The target is an SRPBCC domain-containing protein from Actinomycetota.

Target sequence: MAQNTVHIDAPPEEVFAALLVPEHYADWVVGTKEVRGADDDWPAVGSRLHHTVGVGPITVRDHTLVQTIEPPRRLVLLAKAGKLGDARVEIVLAADGDGTELTMDEVAVSGPGETVPDALTEPAIFSRNGESLRRLKRLVEEGPL

Starting minibinder: SRGEFLVVTVAQAVEGYETGDPSGLMPADTQIRILNEALEDYPLTDEVRAVAKEAIERYKAVQ

Backbone model:
């Protein structure tokens, strides 16, 4: 399991709305190469964001599923990556002055990631998700390109 | 496979070293050691091996 925290200079409602824009996931989530689309009912519970994920020539086409949505405070996603397995990602927002404290938790819940010792992967997941949250902060505070 | 998962996970994170704030990152030497162990201890395809080797060089470049 990896946990990252970032402060974003925007109110929780604004930060949460940014998390609901499917096409932006390729802009802030490290490892997401492309967002191919989203279900018409996104972000309803059970709806999907269709992504291509990987590194270099290694890519997988799959989706991220909304497991829980509690605006403006909590979003739980199941990020699916085919043969690479699934991860549960929980994002929690709390007011922090005029801004937001965002906390992200990620844990492998299915596939090969469950059998690899955490000591081998947690440092990389922590570093990867730190960069993702830095990009999310920039995207919310400065807008899309 | 477990080896592919490990390599992909560690290789994805090098971008954080290249573009992120290094004060909050885990040591690149640790990531390099893990990738070398993956190359030695896991059955990997040629494609996954190439990704691991490139990631090692990228981690070395940011140290």
């Amino acid at each position: 399991m990896a946990q990252n925290t970032v402060h974003i200079d925007a109110p929780p409602e604004e930060v949460f709305a940014a998390l609901l824009v499917p096409e932006h996931y390729a802009d802030w989530v490290v490892g997401t190469k492309e967002v191919r689309g989203a279900d018409d009912d996104w972000p309803a519970v059970g709806s999907r964001l269709h992504h291509t994920v990987g590194v270099g020539p290694i890519t997988v086409r799959d989706h991220t599923l909304v497991q829980t949505i509690e605006p403006p405070r909590r979003l739980v996603l199941l990020a699916k990556a085919g043969k690479l397995g699934d991860a549960r990602v929980e994002i929690v927002l709390a007011a922090d002055g005029d801004g937001t404290e965002l906390t992200m938790d990620e844990v492998a819940v299915s596939g090969p990631g469950e059998t690899v010792p955490d000591a081998l992967t947690e440092p990389a997941i922590f570093s990867r998700n730190g960069e993702s949250l830095r990009r999310l902060k920039r995207l919310v505070e400065e807008g899309p390109l | 496979s477990r080896g592919e998962f490990l390599v992909v996970t560690v290789a994805q994170a090098v971008e954080g070293y290249e573009t992120g704030d290094p004060s909050g990152l885990m040591p690149a030497d640790t990531q390099i050691r893990i990738l070398n162990e993956a190359l030695e201890d896991y059955p990997l395809t040629d494609e996954v091996r190439a990704v691991a080797k490139e990631a090692i060089e990228r981690y070395k470049a940011v140290q």

All structures and binding effects here are computed rather than measured, so any of them may be mistaken.

## Variant 1: positions 5, 13 and 17

The first variant changes the binder's Phe5 to Lys, Ala13 to Ser and Tyr17 to Glu. The predicted outcome is a large loss of affinity.

Phe5, on the first helix, rests against the target's Pro112, Gly113, Val116 and Thr121. Lysine leaves this patch for the target's Leu84. Ser13 stays near the target's Arg128, while Glu17 loses a faint touch on its Ser127. Replacing a well-seated ring with a flexible, charged chain is a plausible cause. The starting design remains the template for further changes.

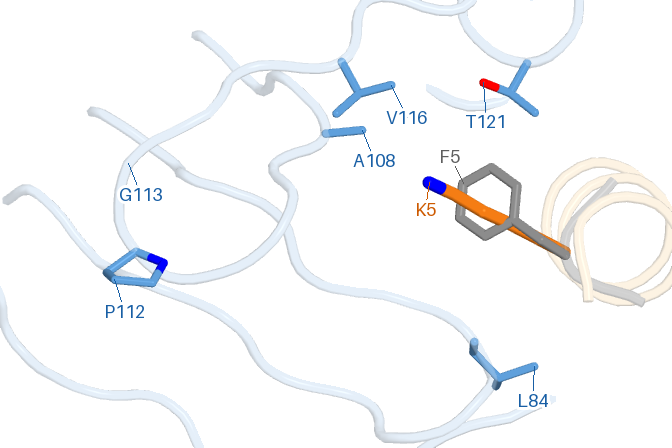
Phe5 to Lys near the target's Leu84, Pro112, Gly113, Val116 and Thr121, with the old side chain gray, the new one orange and target residues blue. The close-ups each come from a single predicted structure, whose polar contacts are dashed; a bond that most other predictions lack is treated as absent in the text.

## Variant 2: positions 2 and 34

The Arg2 to Val, Ile34 to Tyr variant is predicted to bind far worse, and is dropped.

In the template, Arg2 lies along the target's Thr115 and Val116, and Ile34, on the second helix, meets its Leu120. Valine may be too short or tyrosine too bulky, but the variant has no reliable bound structure to settle the question.

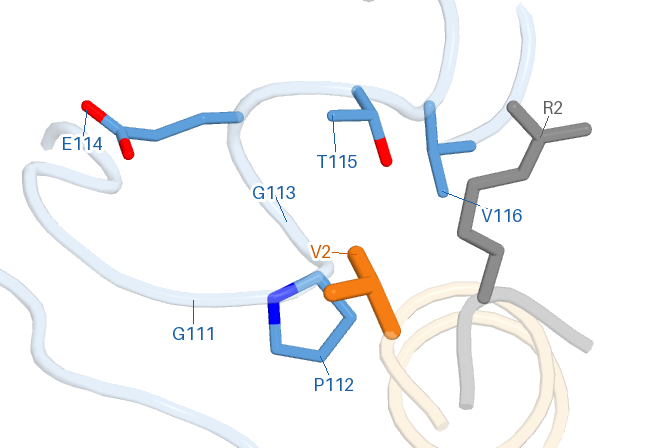
Arg2 to Val, laid onto the template's pose, beside target residues Gly111 through Val116.

## Variant 3: positions 5 and 10

Binding is modelled for Phe5 to Tyr with Val10 to His, and the pair helps.

Tyr5 keeps a ring against the target's Pro112, Gly113 and Thr121, though it gives up Val116. His10 preserves valine's contact with the target's Ala124 and adds a hydrogen bond to the backbone of its Leu120. The binder's Tyr17 also gains a hydrogen bond to the target's Ser127. These polar links may explain the gain, although neither substitution is tested alone. Both enter the template.

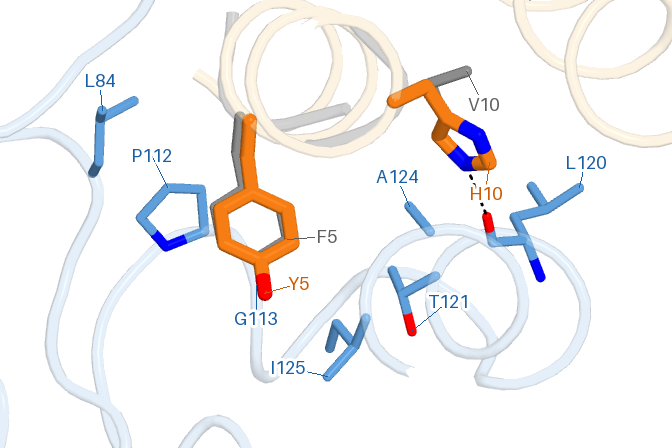
Phe5 to Tyr and Val10 to His among the target's Pro112, Gly113, Leu120, Thr121 and Ala124.

## Variant 4: positions 5, 6 and 31

Introduced into the new template, Tyr5 to Thr, Leu6 to Ile and Gln31 to Phe give a predicted affinity that is badly compromised.

The variant's placement is too uncertain to read. It removes the ring at position 5 and reshapes Leu6, which sits against the target's Leu120. Threonine and isoleucine also branch close to the backbone, which can strain a helix. The template stays.

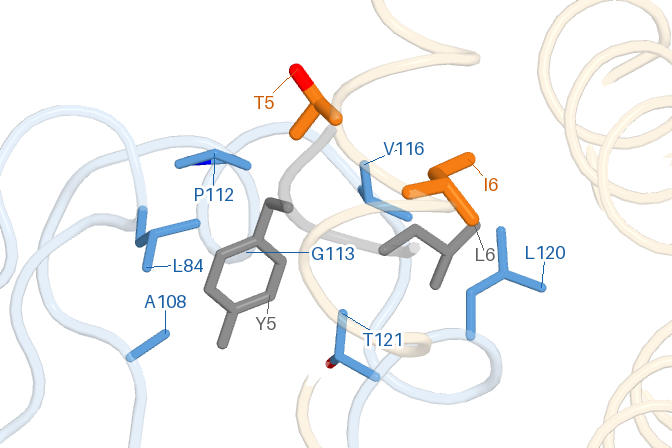
Tyr5 to Thr and Leu6 to Ile near the target's Pro112, Gly113, Leu120 and Thr121.

## Variant 5: positions 15 and 31

With Glu15 to Pro and Gln31 to Met, computed binding worsens sharply.

Glu15 touches the target's Val30 and forms a salt bridge with its Arg135. Proline does neither, and it lacks the backbone hydrogen needed to continue a helix. Met31 settles against the target's Pro123 and Ala124, which glutamine only grazes, so proline is the likelier culprit. The pair is set aside.

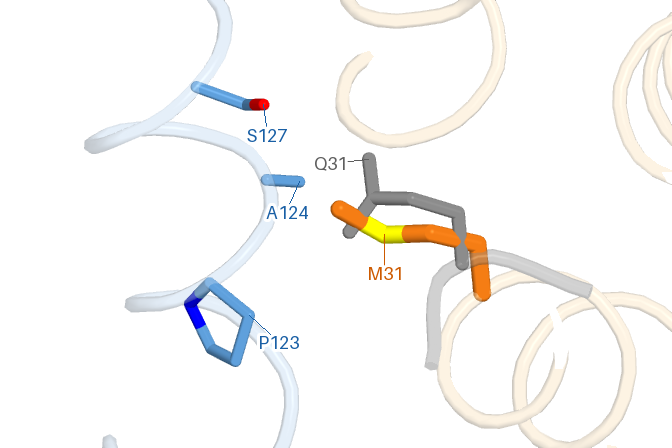
Gln31 to Met beside the target's Pro123, Ala124 and Ser127.

## Variant 6: positions 2 and 23

Next come Arg2 to Asn and Ser23 to Gly. The prediction is a steep fall in affinity.

The shorter Asn2 keeps the target's Thr115 and Val116 but misses Pro112, which Arg2 reaches in the current template. In the loop after the first helix, Gly23 loses serine's backbone hydrogen bond to the target's Arg134. Glycine has the same backbone groups, so a looser loop may be responsible. Neither is kept.

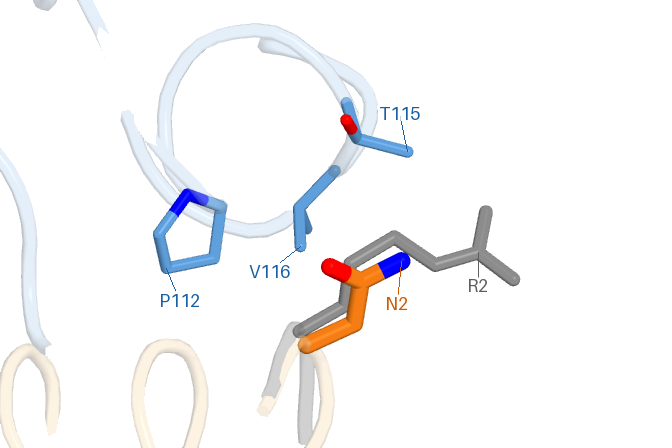
Arg2 to Asn beside the target's Pro112, Thr115 and Val116.

## Variant 7: positions 19, 23 and 31

The variant with Thr19 to Tyr, Ser23 to Asp and Gln31 to Leu is expected to bind much more weakly, and is discarded.

Leu31 nestles against the target's Pro123 and Ala124, but Tyr19 finds no lasting contact and Asp23 loses the bond to its Arg134. The binder's Glu15 also trades the target's Arg135 for Lys33. Disruption around these arginines may outweigh the added packing.

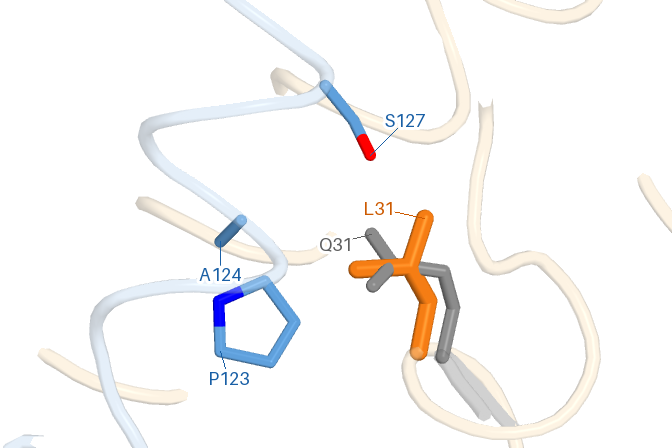
Gln31 to Leu beside the target's Pro123, Ala124 and Ser127.

## Variant 8: positions 2, 21 and 37

Arg2 to Phe, Asp21 to Asn and Glu37 to Ala are evaluated together, and they greatly hurt predicted binding.

Phe2 retains only the target's Val116 from arginine's footprint. Asn21 loses aspartate's backbone hydrogen bond to the target's Arg134, along with a negative charge that could attract it. Glu37 only skims the target's Leu120, so the other substitutions look more suspect. The template is unchanged.

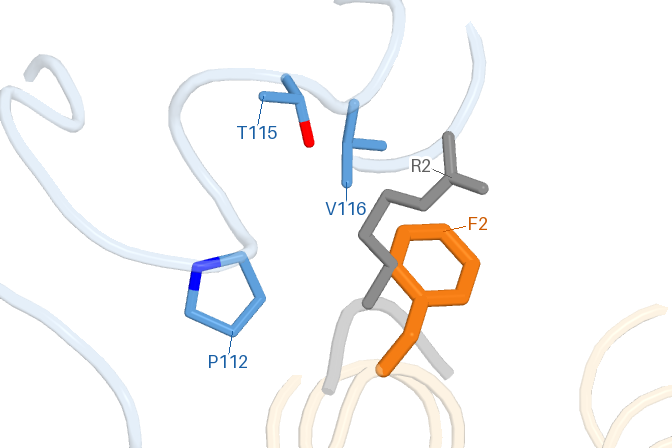
Arg2 to Phe beside the target's Pro112, Thr115 and Val116.

## Variant 9: positions 5, 24 and 25

Placed in the binder, Tyr5 to Phe, Gly24 to Leu and Leu25 to Phe lower the modelled affinity.

Phe5 meets the same target residues as tyrosine. Leu24 only brushes the target's Phe126, while Phe25 spreads from its Ser127 onto Gly130 and Glu131. The contacts do not explain the loss, though the loop may need glycine's freedom to turn. None is retained.

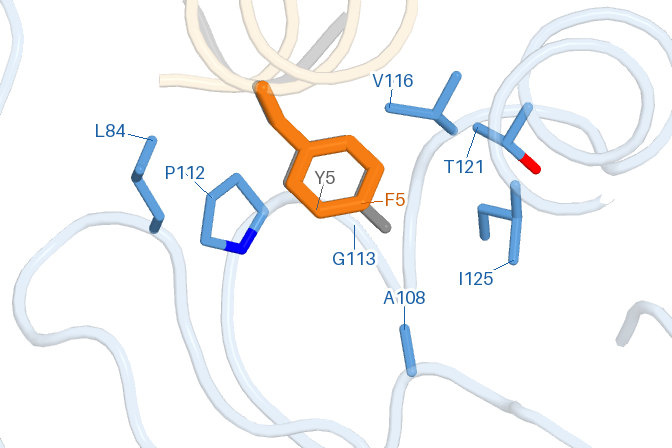
Tyr5 to Phe near the target's Pro112, Gly113, Val116 and Thr121.

## Variant 10: positions 1 and 47

Predicted binding with Ser1 to Gly and Glu47 to Met worsens.

Gly1 loses a marginal touch on the target's Pro112. On the third helix, Met47 covers the target's Pro57 and Ile58 just as glutamate does, so the greasier side chain finds no new partner. The binder's Arg2 and Ala13 both lose packing, for reasons that are unclear. The template stands.

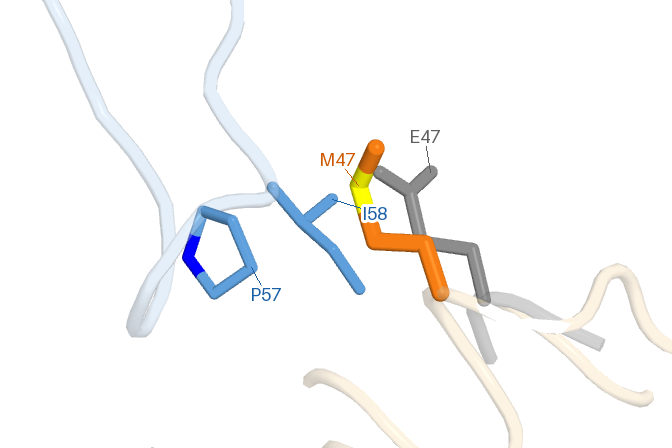
Glu47 to Met beside the target's Pro57 and Ile58.

## Variant 11: positions 12 and 13

This variant combines Gln12 to Trp with Ala13 to Asp. The computed result is a major loss of affinity.

Gln12 fits among the target's Gly31, Gly54, Val55 and Arg128, hydrogen bonding to the Gly54 backbone and to Arg128. Ala13 sits against the target's Ser127 and Arg128. A large ring and a partly buried charge could both suit this snug region poorly, but no dependable pose emerges. Both are left behind.

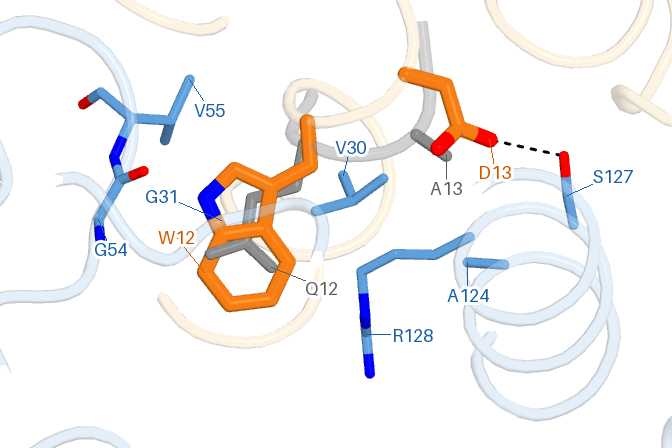
Gln12 to Trp and Ala13 to Asp among the target's Gly31, Gly54, Val55, Ser127 and Arg128.

## Variant 12: positions 22 and 42

The Pro22 to Asn, Tyr42 to Asp variant is predicted to bind worse, and is not carried forward.

Both loop residues are peripheral, with Pro22 just reaching the target's Arg134 and Tyr42 its Val116 and Leu120. Neither replacement holds a contact. Since the binder's Arg2 and Gln12 lose packing too, the original residues may help by supporting the fold.

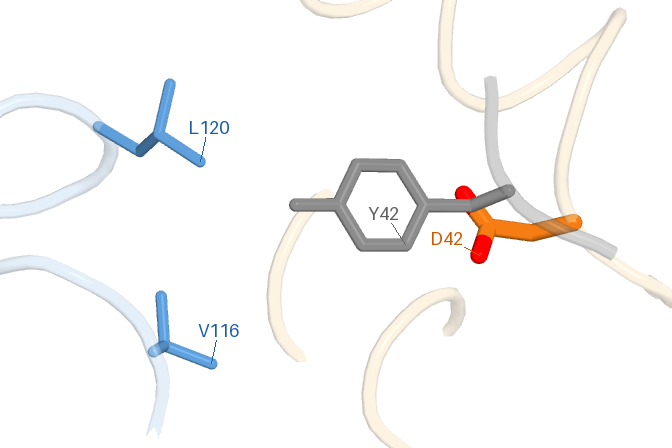
Tyr42 to Asp near the target's Val116 and Leu120.

## Variant 13: positions 2 and 8

Binding is computed for Arg2 to Met with Val8 to Ala, and the combination hurts it severely.

Met2 keeps the target's Pro112 and Val116 but lets go of Thr115. Val8 fills a hydrophobic patch formed by the target's Val55, Ile58 and Leu84, whereas alanine reaches only Ile58. Underfilling that patch probably contributes, so the template keeps its residues.

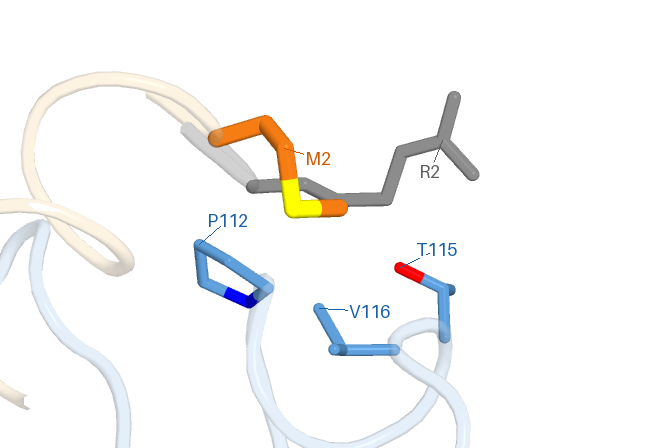
Arg2 to Met beside the target's Pro112, Thr115 and Val116.

## Variant 14: positions 4, 6 and 10

Together, Glu4 to Arg, Leu6 to Arg and His10 to Phe leave the predicted affinity deeply compromised.

There is no trustworthy pose, but the template suggests reasons. Arg4 reverses the charge that pairs with the target's Lys83, and Arg6 puts a charge where leucine meets its Leu120. Phe10 cannot make histidine's hydrogen bond. All three are dropped.

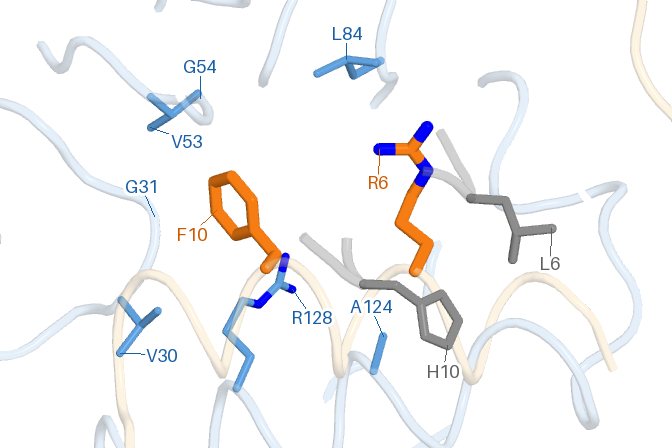
Leu6 to Arg and His10 to Phe, laid onto the template's pose, with target residues including Val30, Gly54, Leu84, Ala124 and Arg128.

## Variant 15: positions 12, 22 and 26

With Gln12 to His, Pro22 to Gly and Met26 to Ile, modelled binding weakens.

His12 preserves the hydrogen bond to the target's Gly54 but not the one to Arg128. Ile26 keeps the target's Pro123 while losing Phe126 and a backbone hydrogen bond to Ser127. Gly22 drifts from the target's Arg134 and may loosen the loop. Any of these could contribute, and the template stays.

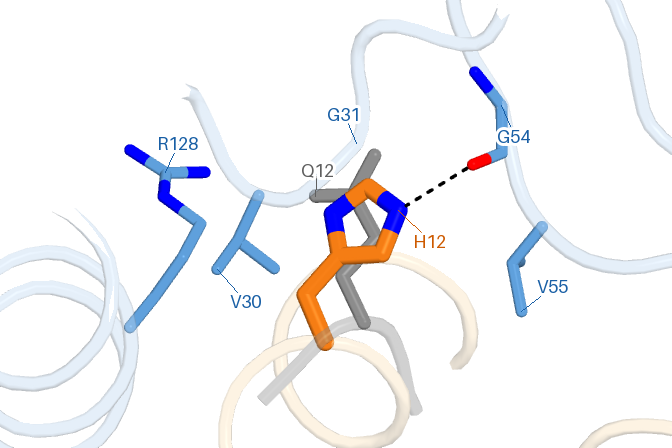
Gln12 to His among the target's Val30, Gly31, Gly54, Val55 and Arg128.

## Variant 16: positions 9, 19 and 31

Here the substitutions are Thr9 to Ile, Thr19 to Ser and Gln31 to Met. The predicted outcome is a gain of affinity.

Thr9 makes only glancing contact in the template, while the larger, nonpolar Ile9 presses against the target's Thr121 and Ala124. Met31 again lies on the target's Pro123 and Ala124, this time without Pro15 in the binder. Ser19 stays at the fringe. Fuller hydrophobic coverage of this target helix is a reasonable explanation, though the credit cannot be divided. All three join the template.

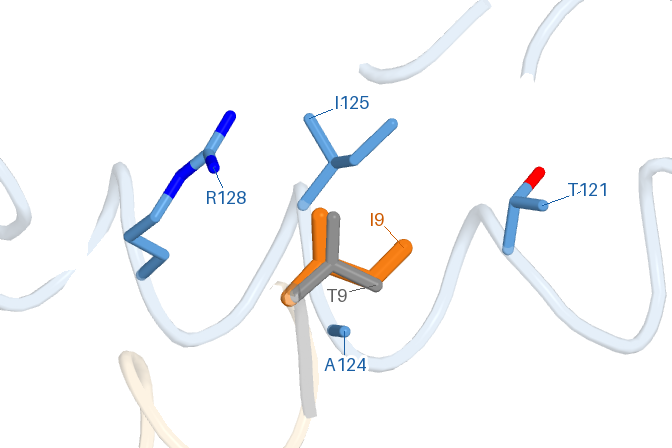
Thr9 to Ile beside the target's Thr121, Ala124, Ile125 and Arg128.

## Variant 17: positions 19, 23 and 47

The variant carrying Ser19 to Tyr, Ser23 to Ala and Glu47 to Ile is expected to bind far worse, and is set aside.

Tyr19 again finds no partner, and Ala23 loses the bond to the target's Arg134, as glycine and aspartate do. Ile47 shifts from the target's Pro57 toward Lys83 and Leu84, while the binder's Glu4 loses its salt bridge to that lysine. The new packing seems a poor exchange for these polar links.

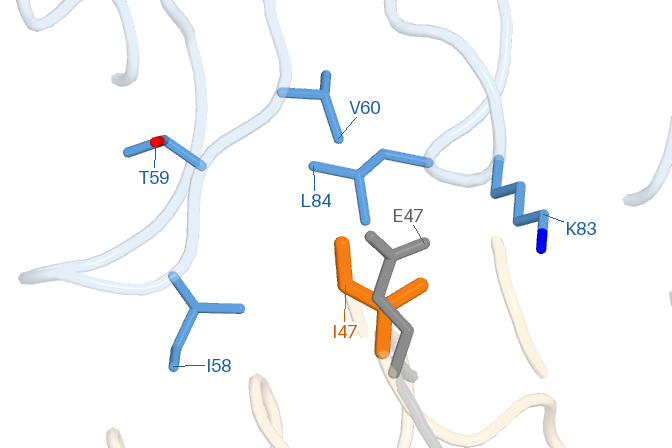
Glu47 to Ile, with the template laid onto the new pose, near the target's Ile58, Lys83 and Leu84.

## Variant 18: positions 2, 8 and 11

Arg2 to Met, Val8 to Phe and Ala11 to Gly are modelled together, and they hurt binding.

Met2 misses the target's Pro112. Phe8 keeps the target's Leu84 but swaps Val55 and Ile58 for Val53 and Gly54, suggesting that it is too large for valine's seat. Gly11 gives up most of alanine's contact with the target's Val55 and may weaken the helix. None is adopted.

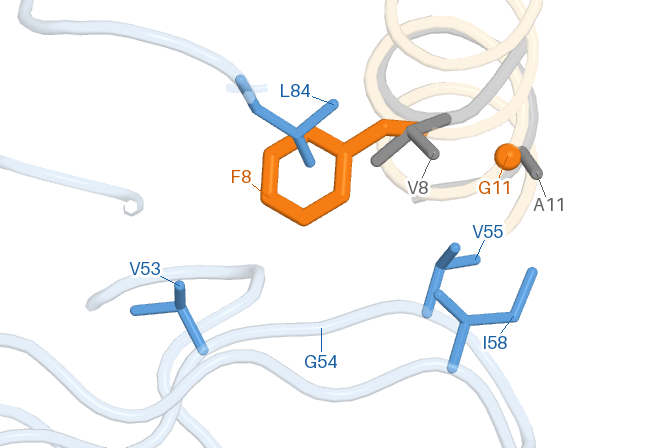
Val8 to Phe and Ala11 to Gly near the target's Val53, Gly54, Val55, Ile58 and Leu84.

## Variant 19: positions 12, 13 and 21

Introduced into the template, Gln12 to Arg, Ala13 to Ser and Asp21 to Thr give a greatly reduced predicted affinity.

Arg12 loses glutamine's hydrogen bonds and brings a positive charge close to the target's Arg128, where repulsion is likely. Ser13 trades alanine's packing for a hydrogen bond to the backbone of the target's Ala124. Thr21, like asparagine earlier, loses the bond to the target's Arg134. The template is retained.

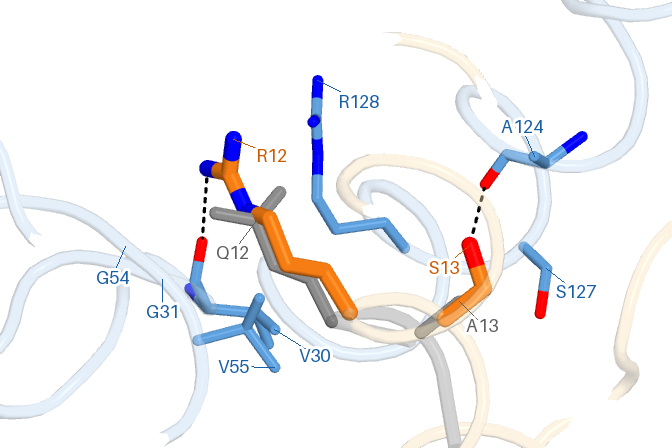
Gln12 to Arg and Ala13 to Ser among the target's Gly54, Val55, Ala124, Ser127 and Arg128.

## What this target wants

The best design is variant 16, which carries Phe5 to Tyr, Thr9 to Ile, Val10 to His, Thr19 to Ser and Gln31 to Met. It is predicted to bind far better than the start, with a confidently modelled interface.

Final sequence: SRGEYLVVIHAQAVEGYESGDPSGLMPADTMIRILNEALEDYPLTDEVRAVAKEAIERYKAVQ

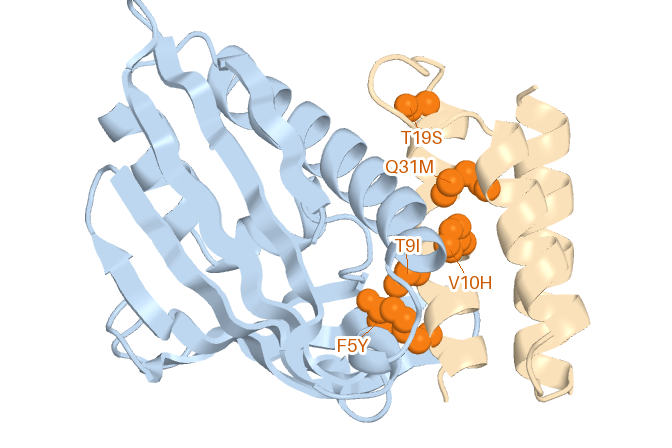
The final complex, with the target pale blue, the binder pale orange and the side chains that differ from the start as orange spheres.

Because substitutions come in groups, the preferences at single positions are inferences. The binder's first helix carries most of the interface. The predictions favor a long arginine at position 2 and an aromatic ring at 5 around the target's Pro112, leucine at 6 against its Leu120, and a medium-sized valine at 8 among its Val55, Ile58 and Leu84. Nonpolar Ile9 and Met31 cover the target's surface around Ala124, while small alanines suit binder positions 11 and 13.

The favored polar residues each have a partner on the target: Glu4 with Lys83, His10 with the Leu120 backbone, Gln12 with Gly54 and Arg128, Glu15 with Arg135, and Tyr17 with Ser127. The binder's loop does best left intact, with Asp21 and Ser23 holding the target's Arg134 and Met26 lying on its Pro123 and Phe126.

The predictions argue against positive charge facing the target's Lys83 or Arg128, charged side chains on its hydrophobic patches, proline within the first helix, and bulky rings at binder positions 8, 12 and 19. Added hydrophobic bulk looks most useful where it fills a loose contact and leaves the polar links in place.